# Minibinder design against a Chloropicon glutaredoxin

This site on a glutaredoxin from Chloropicon poses a mixed chemical problem. Much of it is loop, where hydrophobic side chains lie among polar backbone groups and long, charged arginines and lysines. A binder has to cover the greasy parts without leaving the polar ones stranded. All structures and binding outcomes here are computed by a model, and none is measured.

Target sequence: MPPKVILYTSSVSFGASTRGHTSNMKHILDSKGVKYEEVDLATNRERADEMVKVSGGERKLPQLHVDEKSYGGWDSVQELEDCGELSKILQV

Starting binder: SDAEFAEFIAAMRRLLAEYSPERRERIIALLQRPEVRRKLENGELDPASFGPEEFEAVVRRMNQ

Co-folded model of the target and the binder:
Amino acid sequence: MPPKVILYTSSVSFGASTRGHTSNMKHILDSKGVKYEEVDLATNRERADEMVKVSGGERKLPQLHVDEKSYGGWDSVQELEDCGELSKILQV
Amino acid sequence: SDAEFAEFIAAMRRLLAEYSPERRERIIALLQRPEVRRKLENGELDPASFGPEEFEAVVRRMNQ
Repeated sequence: MPPKVILYTSSVSFGASTRGHTSNMKHILDSKGVKYEEVDLATNRERADEMVKVSGGERKLPQLHVDEKSYGGWDSVQELEDCGELSKILQV
Repeated sequence: SDAEFAEFIAAMRRLLAEYSPERRERIIALLQRPEVRRKLENGELDPASFGPEEFEAVVRRMNQ
């Protein structure tokens, strides 16, 4: 049974770091063949509350949720990949 | 860069389109203050992660 994967992003951001993290996140999910919903909070502003509830207050973007648990942004996802946990979480 | 920031500000105007012109321009002015711009650049502040009412309040607190 595949996990429910949501990637929260913003099309309205300033700074190369946030754009780069979003690109890296999409790339790693795509490279692993993960099916996910991308939620652009700039055009889906009501979805920000659901993100924050699940994350316990974390608002930084991009933010990866798997089966209603927040795994944070690119730095956290990179660490999970480096230690071999990301594929297990994503069930791939 | 100043060109990238100008594009971001234009996008913010579109994001805040439902606001009165006066409130929209007030928020835009706050975003251009150096300390707020630095937080935006560093990813410490993401406007889309707040509702419109919350975002103005957050930015005002940063300028106190």

The starting binder has no reliably predicted position on the target. It is the first incumbent, meaning the best design so far, and each trial is built on and compared with the incumbent of the moment. Changes are always to the binder.

## Trial 1: L40→Y/P47→V/F50→N

The predicted effect of L40→Y/P47→V/F50→N is that binding gets weaker. The changes put a polar aromatic in helix 3 and remove a proline and a phenyl ring from the following loop. Neither design docks convincingly, so contacts offer no explanation. The starting binder stays.

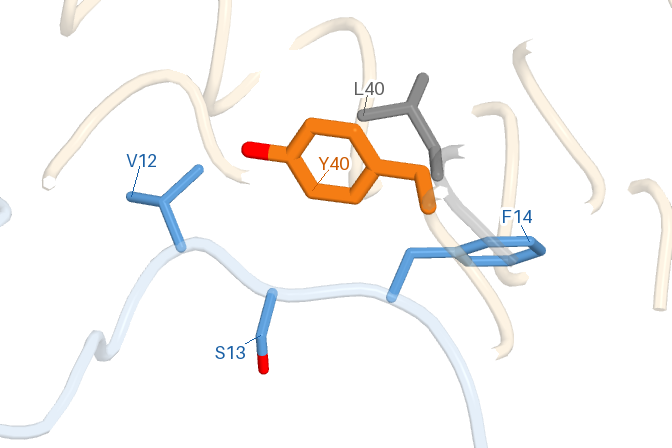
L40→Y near target V12, S13 and F14, with the old side chain gray, the new one orange and target residues blue. Dashes in these pictures mark polar contacts in a single prediction; the discussion ignores those that don't recur across predictions.

## Trial 2: D46→S/A48→T/E54→S

Variant D46→S/A48→T/E54→S, modelled against the target, shows a gain in affinity. A defined pose now appears. In the binder's loop, S46 rests on target L61 and hydrogen-bonds to its backbone, while T48 hydrogen-bonds to target S10 and packs against L41 and A42. S54, in helix 4, only grazes target R59.

Small hydroxyl side chains plausibly suit this mixed surface, and threonine adds a methyl group for packing, though no change is tested alone here. The variant becomes the incumbent.

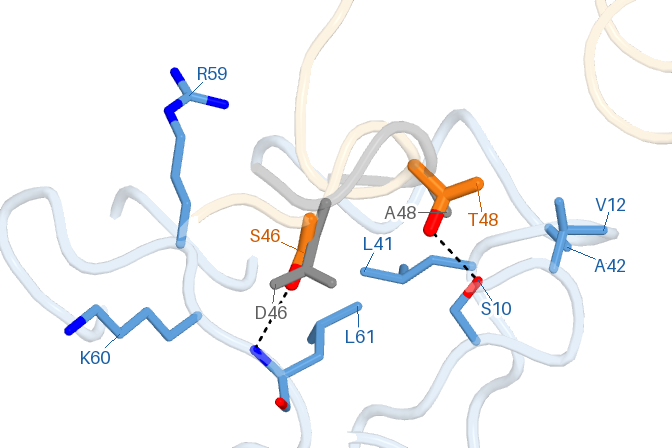
D46→S and A48→T with target S10, L41, A42 and L61.

## Trial 3: F8→W

Once F8→W is introduced, the predicted interaction weakens sharply. In the incumbent, F8 of helix 1 lies against target V12, S13 and F14. With tryptophan, the model can no longer place the binder reliably. The larger ring probably does not fit where phenylalanine does, and the change is dropped.

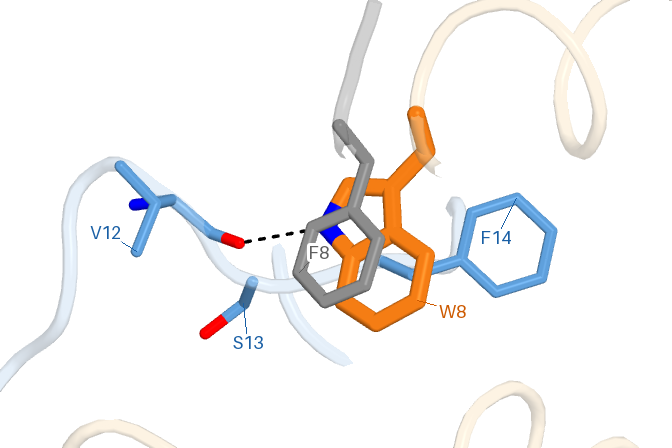
F8→W beside target V12, S13 and F14.

## Trial 4: F8→V/L15→S/N42→Y

With F8→V/L15→S/N42→Y, the binder's modelled hold on the target loosens greatly. Helix 1 gives up both the F8 ring and L15, which packs on target V12 and A42. N42, in helix 3, has only a glancing contact with target S17. No dependable pose remains. Lost hydrophobic surface is a likely cause, but the effects cannot be separated. The incumbent stands.

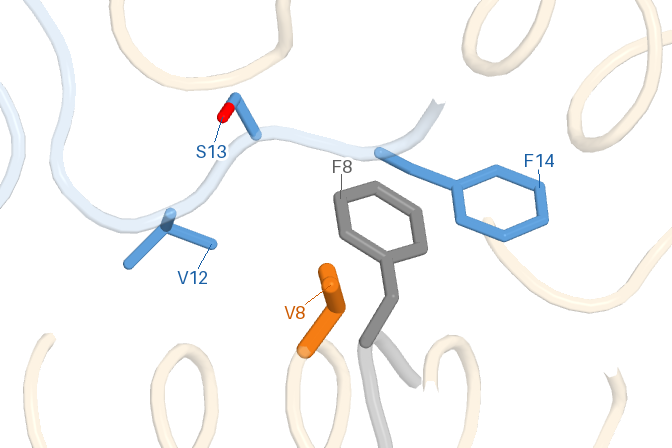
F8→V beside target V12, S13 and F14.

## Trial 5: F5→W/F8→N/R37→M

In a word, the prediction for F5→W/F8→N/R37→M is worse. All three original residues touch target F14, F5 and F8 from helix 1 and R37 from helix 3. The variant has no clear docking position, perhaps because it reshapes so much of the surface around that ring. None of the changes is kept.

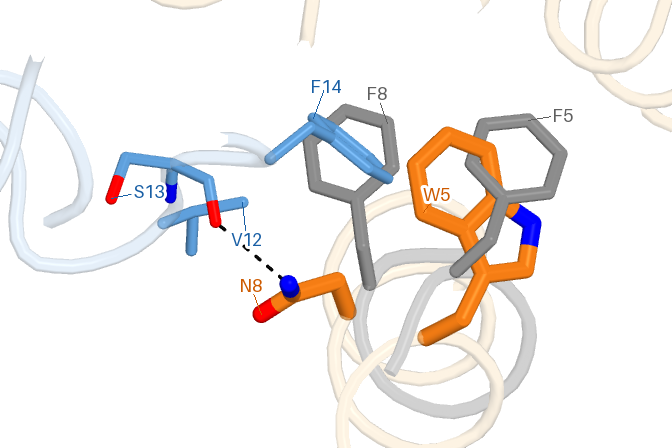
F5→W and F8→N with target V12, S13 and F14.

## Trial 6: A11→R/R37→F/L40→G

A11→R/R37→F/L40→G is expected to make binding much weaker. A11, in helix 1, sits against target V12, while R37 and L40 pack on target F14. Arginine may crowd the valine, and glycine both removes a packing side chain and tends to destabilize a helix. Either could explain why the pose becomes uncertain. The incumbent remains.

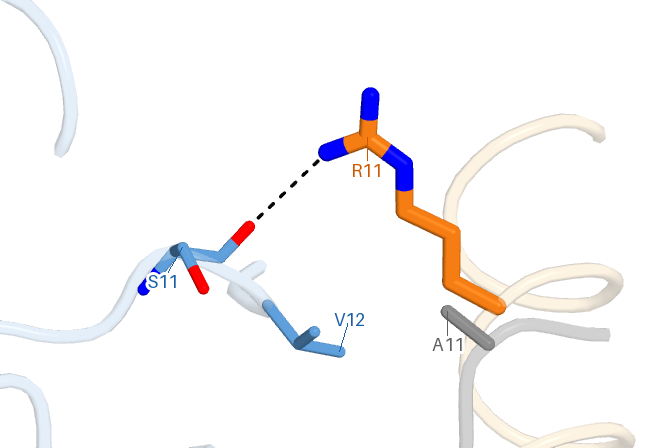
A11→R next to target S11 and V12.

## Trial 7: L15→Y/S46→G/F50→K

Variant L15→Y/S46→G/F50→K shows a large loss in computed affinity. It puts a bulkier residue by target V12 and A42 and removes the serine hydroxyl from beside target L61. It also replaces F50, a loop residue lying on target R59, with a positive charge that could repel that arginine. The model finds no reliable pose, and the variant is set aside.

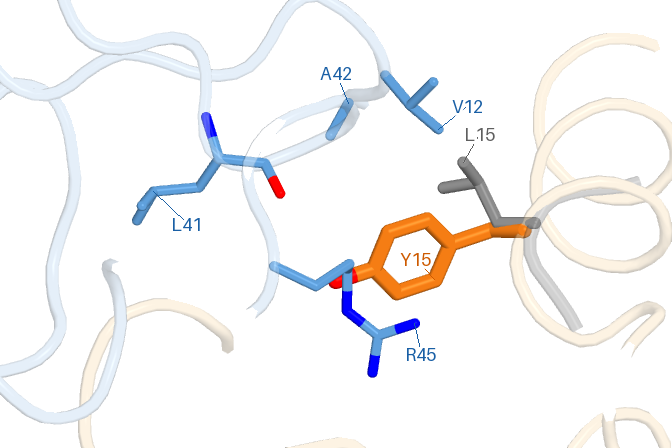
L15→Y, laid onto the earlier design's pose, with target V12, L41, A42 and R45.

## Trial 8: S49→Y

Once S49→Y is introduced, the modelled interaction weakens. Loop residue S49 packs on target R59 and L61, and it hydrogen-bonds both to the R59 backbone and, through its own backbone, to R59. Tyrosine keeps the former bond and reaches further, to target L41, A48 and M51, but loses the latter. Binder T48 also trades target L41 for V12.

The ring appears to displace the loop at a cost that its extra packing does not repay. S49 stays.

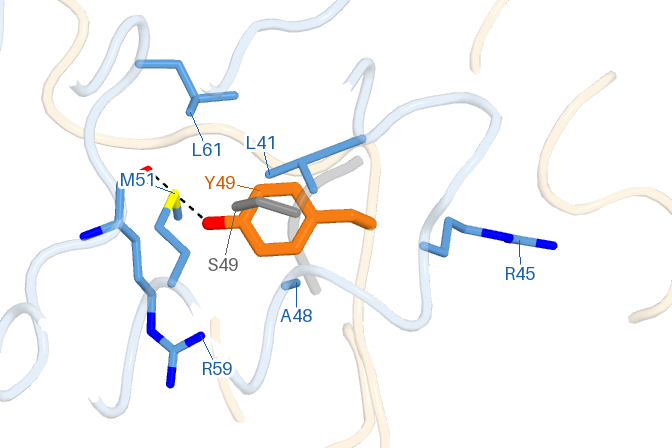
S49→Y among target L41, A48, M51, R59 and L61, with the old binder laid onto the new pose.

## Trial 9: F50→D

With F50→D, the predicted hold loosens. Aspartate forms a salt bridge with target R59, and the backbone hydrogen bond to target R45 passes from binder position 50 to G51. Binder R61, however, now lies close to the like-charged R59.

An aromatic face can pack well along an arginine, and an exposed salt bridge may be a poor substitute, especially with repulsion nearby. The incumbent keeps F50.

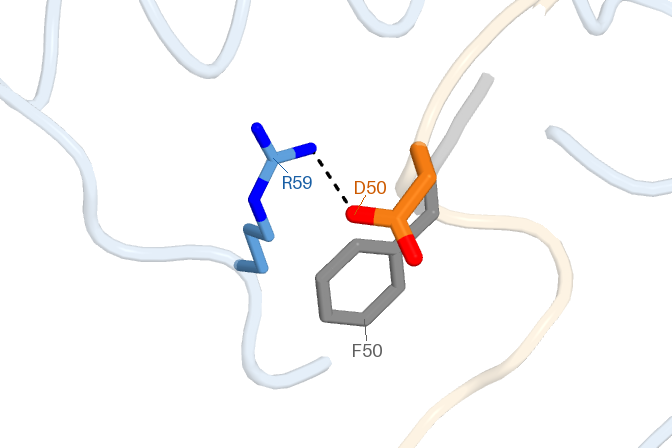
F50→D beside target R59.

## Trial 10: S46→D/F50→I

The model's one-word verdict on S46→D/F50→I is worse. The variant returns a charged aspartate to the position facing the target L61 backbone and again takes the aromatic ring away from target R59. It has no well-defined pose. Both changes are plausible causes, and neither is carried forward.

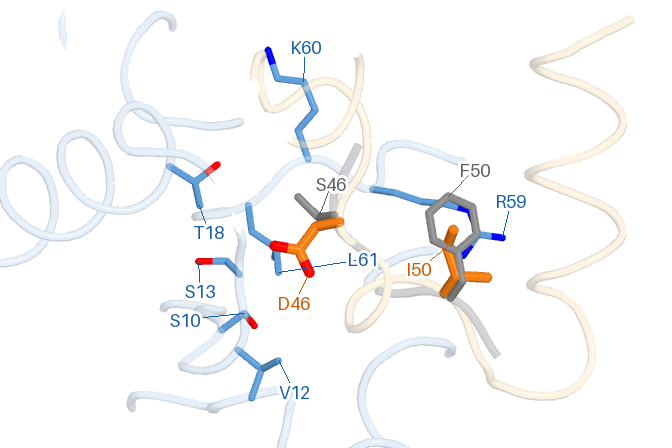
S46→D and F50→I with target R59, K60 and L61.

## Trial 11: Y19→A/R37→W/E44→Y

The expected effect of Y19→A/R37→W/E44→Y is far weaker binding. Loop residues Y19 and E44 merely brush target R45 and K60, respectively, whereas R37 packs on target F14. The variant cannot be placed with confidence. Every substitution of R37 so far accompanies a setback, but always alongside other changes, so its role is unproven. The incumbent holds.

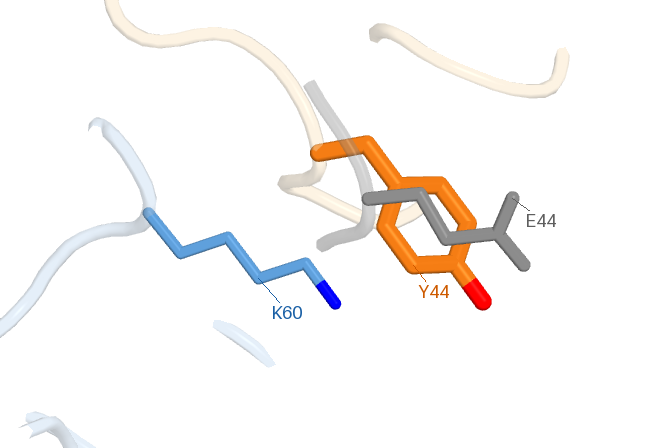
E44→Y, laid onto the earlier design's pose, near target K60.

## Trial 12: F5→R

Variant F5→R, modelled against the target, suffers a large loss in affinity. F5 packs ring against ring with target F14, and with arginine the pose is no longer dependable. This single change suggests that a flexible, charged side chain cannot replace that hydrophobic contact. F5 is retained.

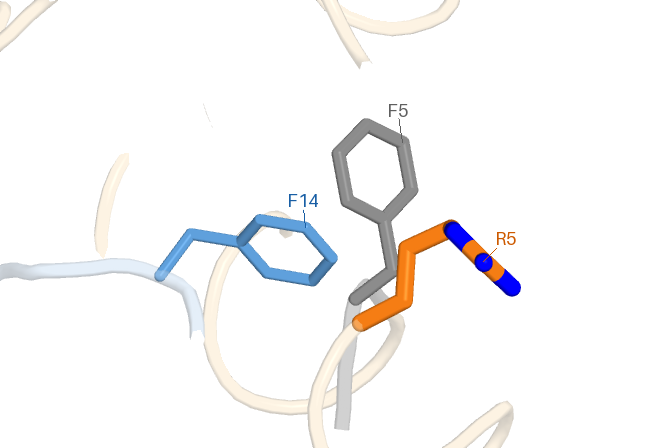
F5→R beside target F14.

## Trial 13: E4→R/S49→V

Once E4→R/S49→V is introduced, the computed interaction weakens. Position 4, in helix 1, still touches target F14, but its salt bridge to target R19 becomes a meeting of like charges. V49 adds packing on target L41 and M51 while losing the hydrogen bonds to R59. Either loss could outweigh the added packing, and the variant is discarded.

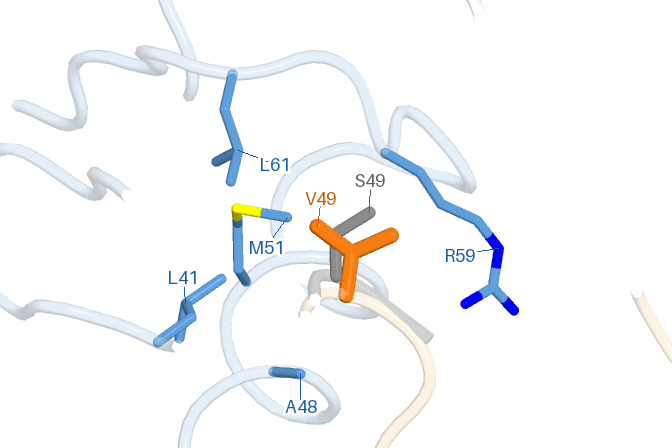
S49→V among target L41, A48, M51, R59 and L61.

## Trial 14: L15→V/S49→A/F50→Y

With L15→V/S49→A/F50→Y, the predicted hold tightens. V15 stays on target V12 and touches R45 instead of A42. A49 gives up the serine hydroxyl but keeps its own backbone hydrogen bond to target R59, the bond that both Y49 and V49 lack. Y50 preserves the packing on R59 and the backbone hydrogen bond to R45.

The results fit a preference for a small residue at 49 and an aromatic at 50, although the contacts do not reveal which change brings the gain. All three enter the incumbent.

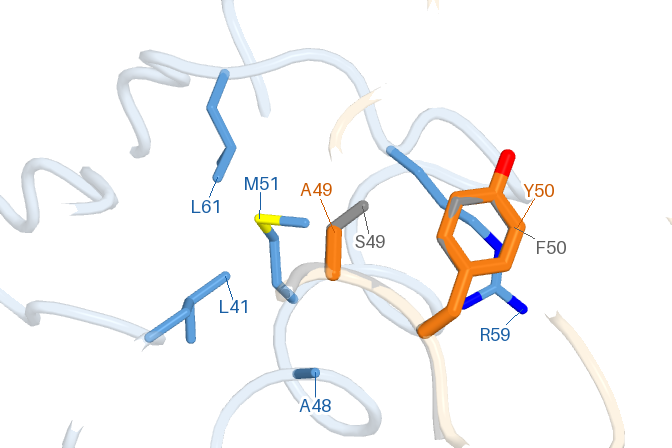
S49→A and F50→Y with target L41, M51, R59 and L61.

## Trial 15: S54→E

The forecast for S54→E is, in brief, much better. Restoring the starting glutamate turns a marginal contact with target R59 into real packing, and a longer, acidic side chain should complement that arginine. The gain comes even though binder E4 loses its contacts with target F14 and R19. It also suggests that trial 2 improves despite E54→S. This variant is the new incumbent.

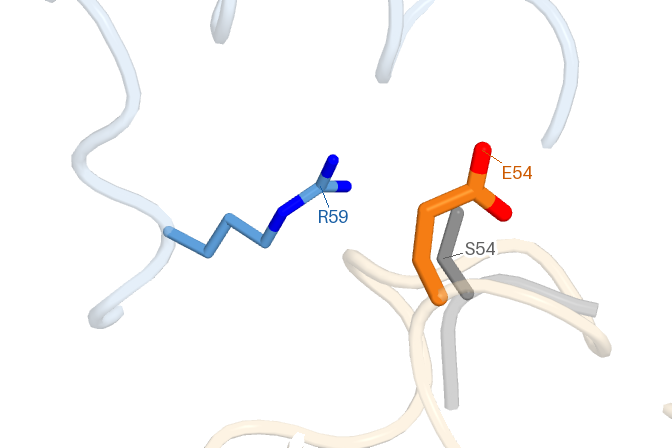
S54→E beside target R59.

## Trial 16: L40→I/G51→S

The predicted effect of L40→I/G51→S is stronger binding. I40 packs on target F14 as leucine does. In the loop, G51 skims target R45 and R59, whereas S51 makes no lasting contact.

Elsewhere, binder E4 regains target F14 and its salt bridge to R19, and binder E18 forms a salt bridge with target R45. V15's packing on R45 and Y50's backbone bond to it are among the losses. The benefit may come from this resettling of the interface, and neither change can be credited alone. Both are kept.

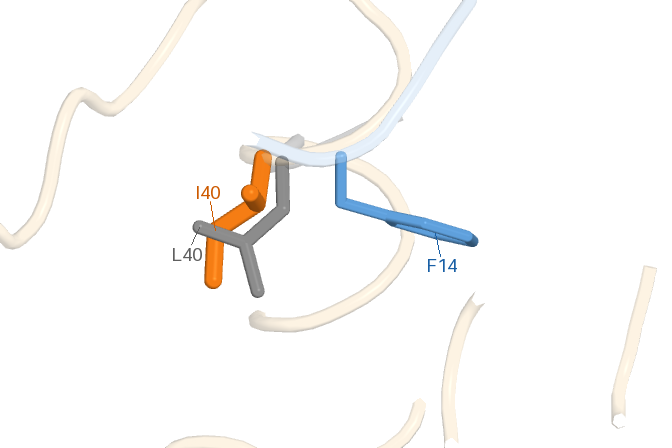
L40→I beside target F14.

## The resulting design

The trial 16 variant is the best overall, with a confidently modelled interface and far better predicted binding than the start. It carries L15→V/L40→I/D46→S/A48→T/S49→A/F50→Y/G51→S.

Final binder: SDAEFAEFIAAMRRVLAEYSPERRERIIALLQRPEVRRKIENGELSPTAYSPEEFEAVVRRMNQ

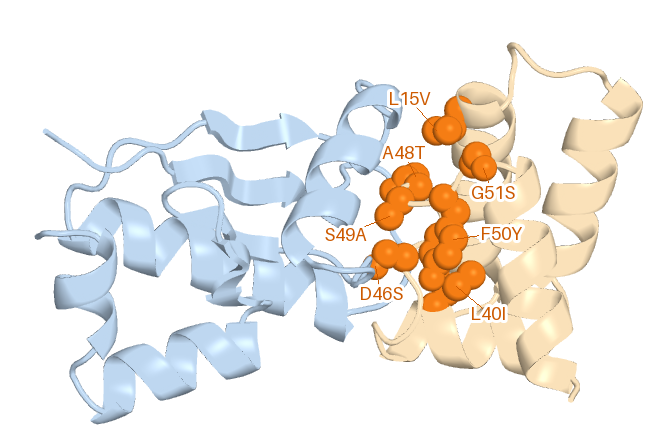
The whole final complex, with the target pale blue, the binder pale orange and the side chains that differ from the start as orange spheres.

## What this target wants

The predictions favor a close hydrophobic fit around target V12 and F14. Binder F5 and F8 are best left as phenylalanine. A11, M12 and V15 cover V12, while R37, I40 and E41 meet F14 from helix 3.

In the binder's loop, they favor small hydroxyl residues at 46 and 48, facing target L61 and S10. Position 49 does best with a small side chain and its backbone bonded to target R59, and position 50 with an aromatic lying on that arginine.

Glutamates suit the target's arginines. In the final model, binder E4 pairs with R19, E18 with R45 and E54 with R59, and binder Y19 also hydrogen-bonds to R45. E54 has the clearest support, despite lying near the like-charged target D49.

The predictions argue against tryptophan at 8, arginine at 5, larger side chains at 49 and trading the ring at 50 for an acid. Positive charges facing the target's arginines also look unfavorable.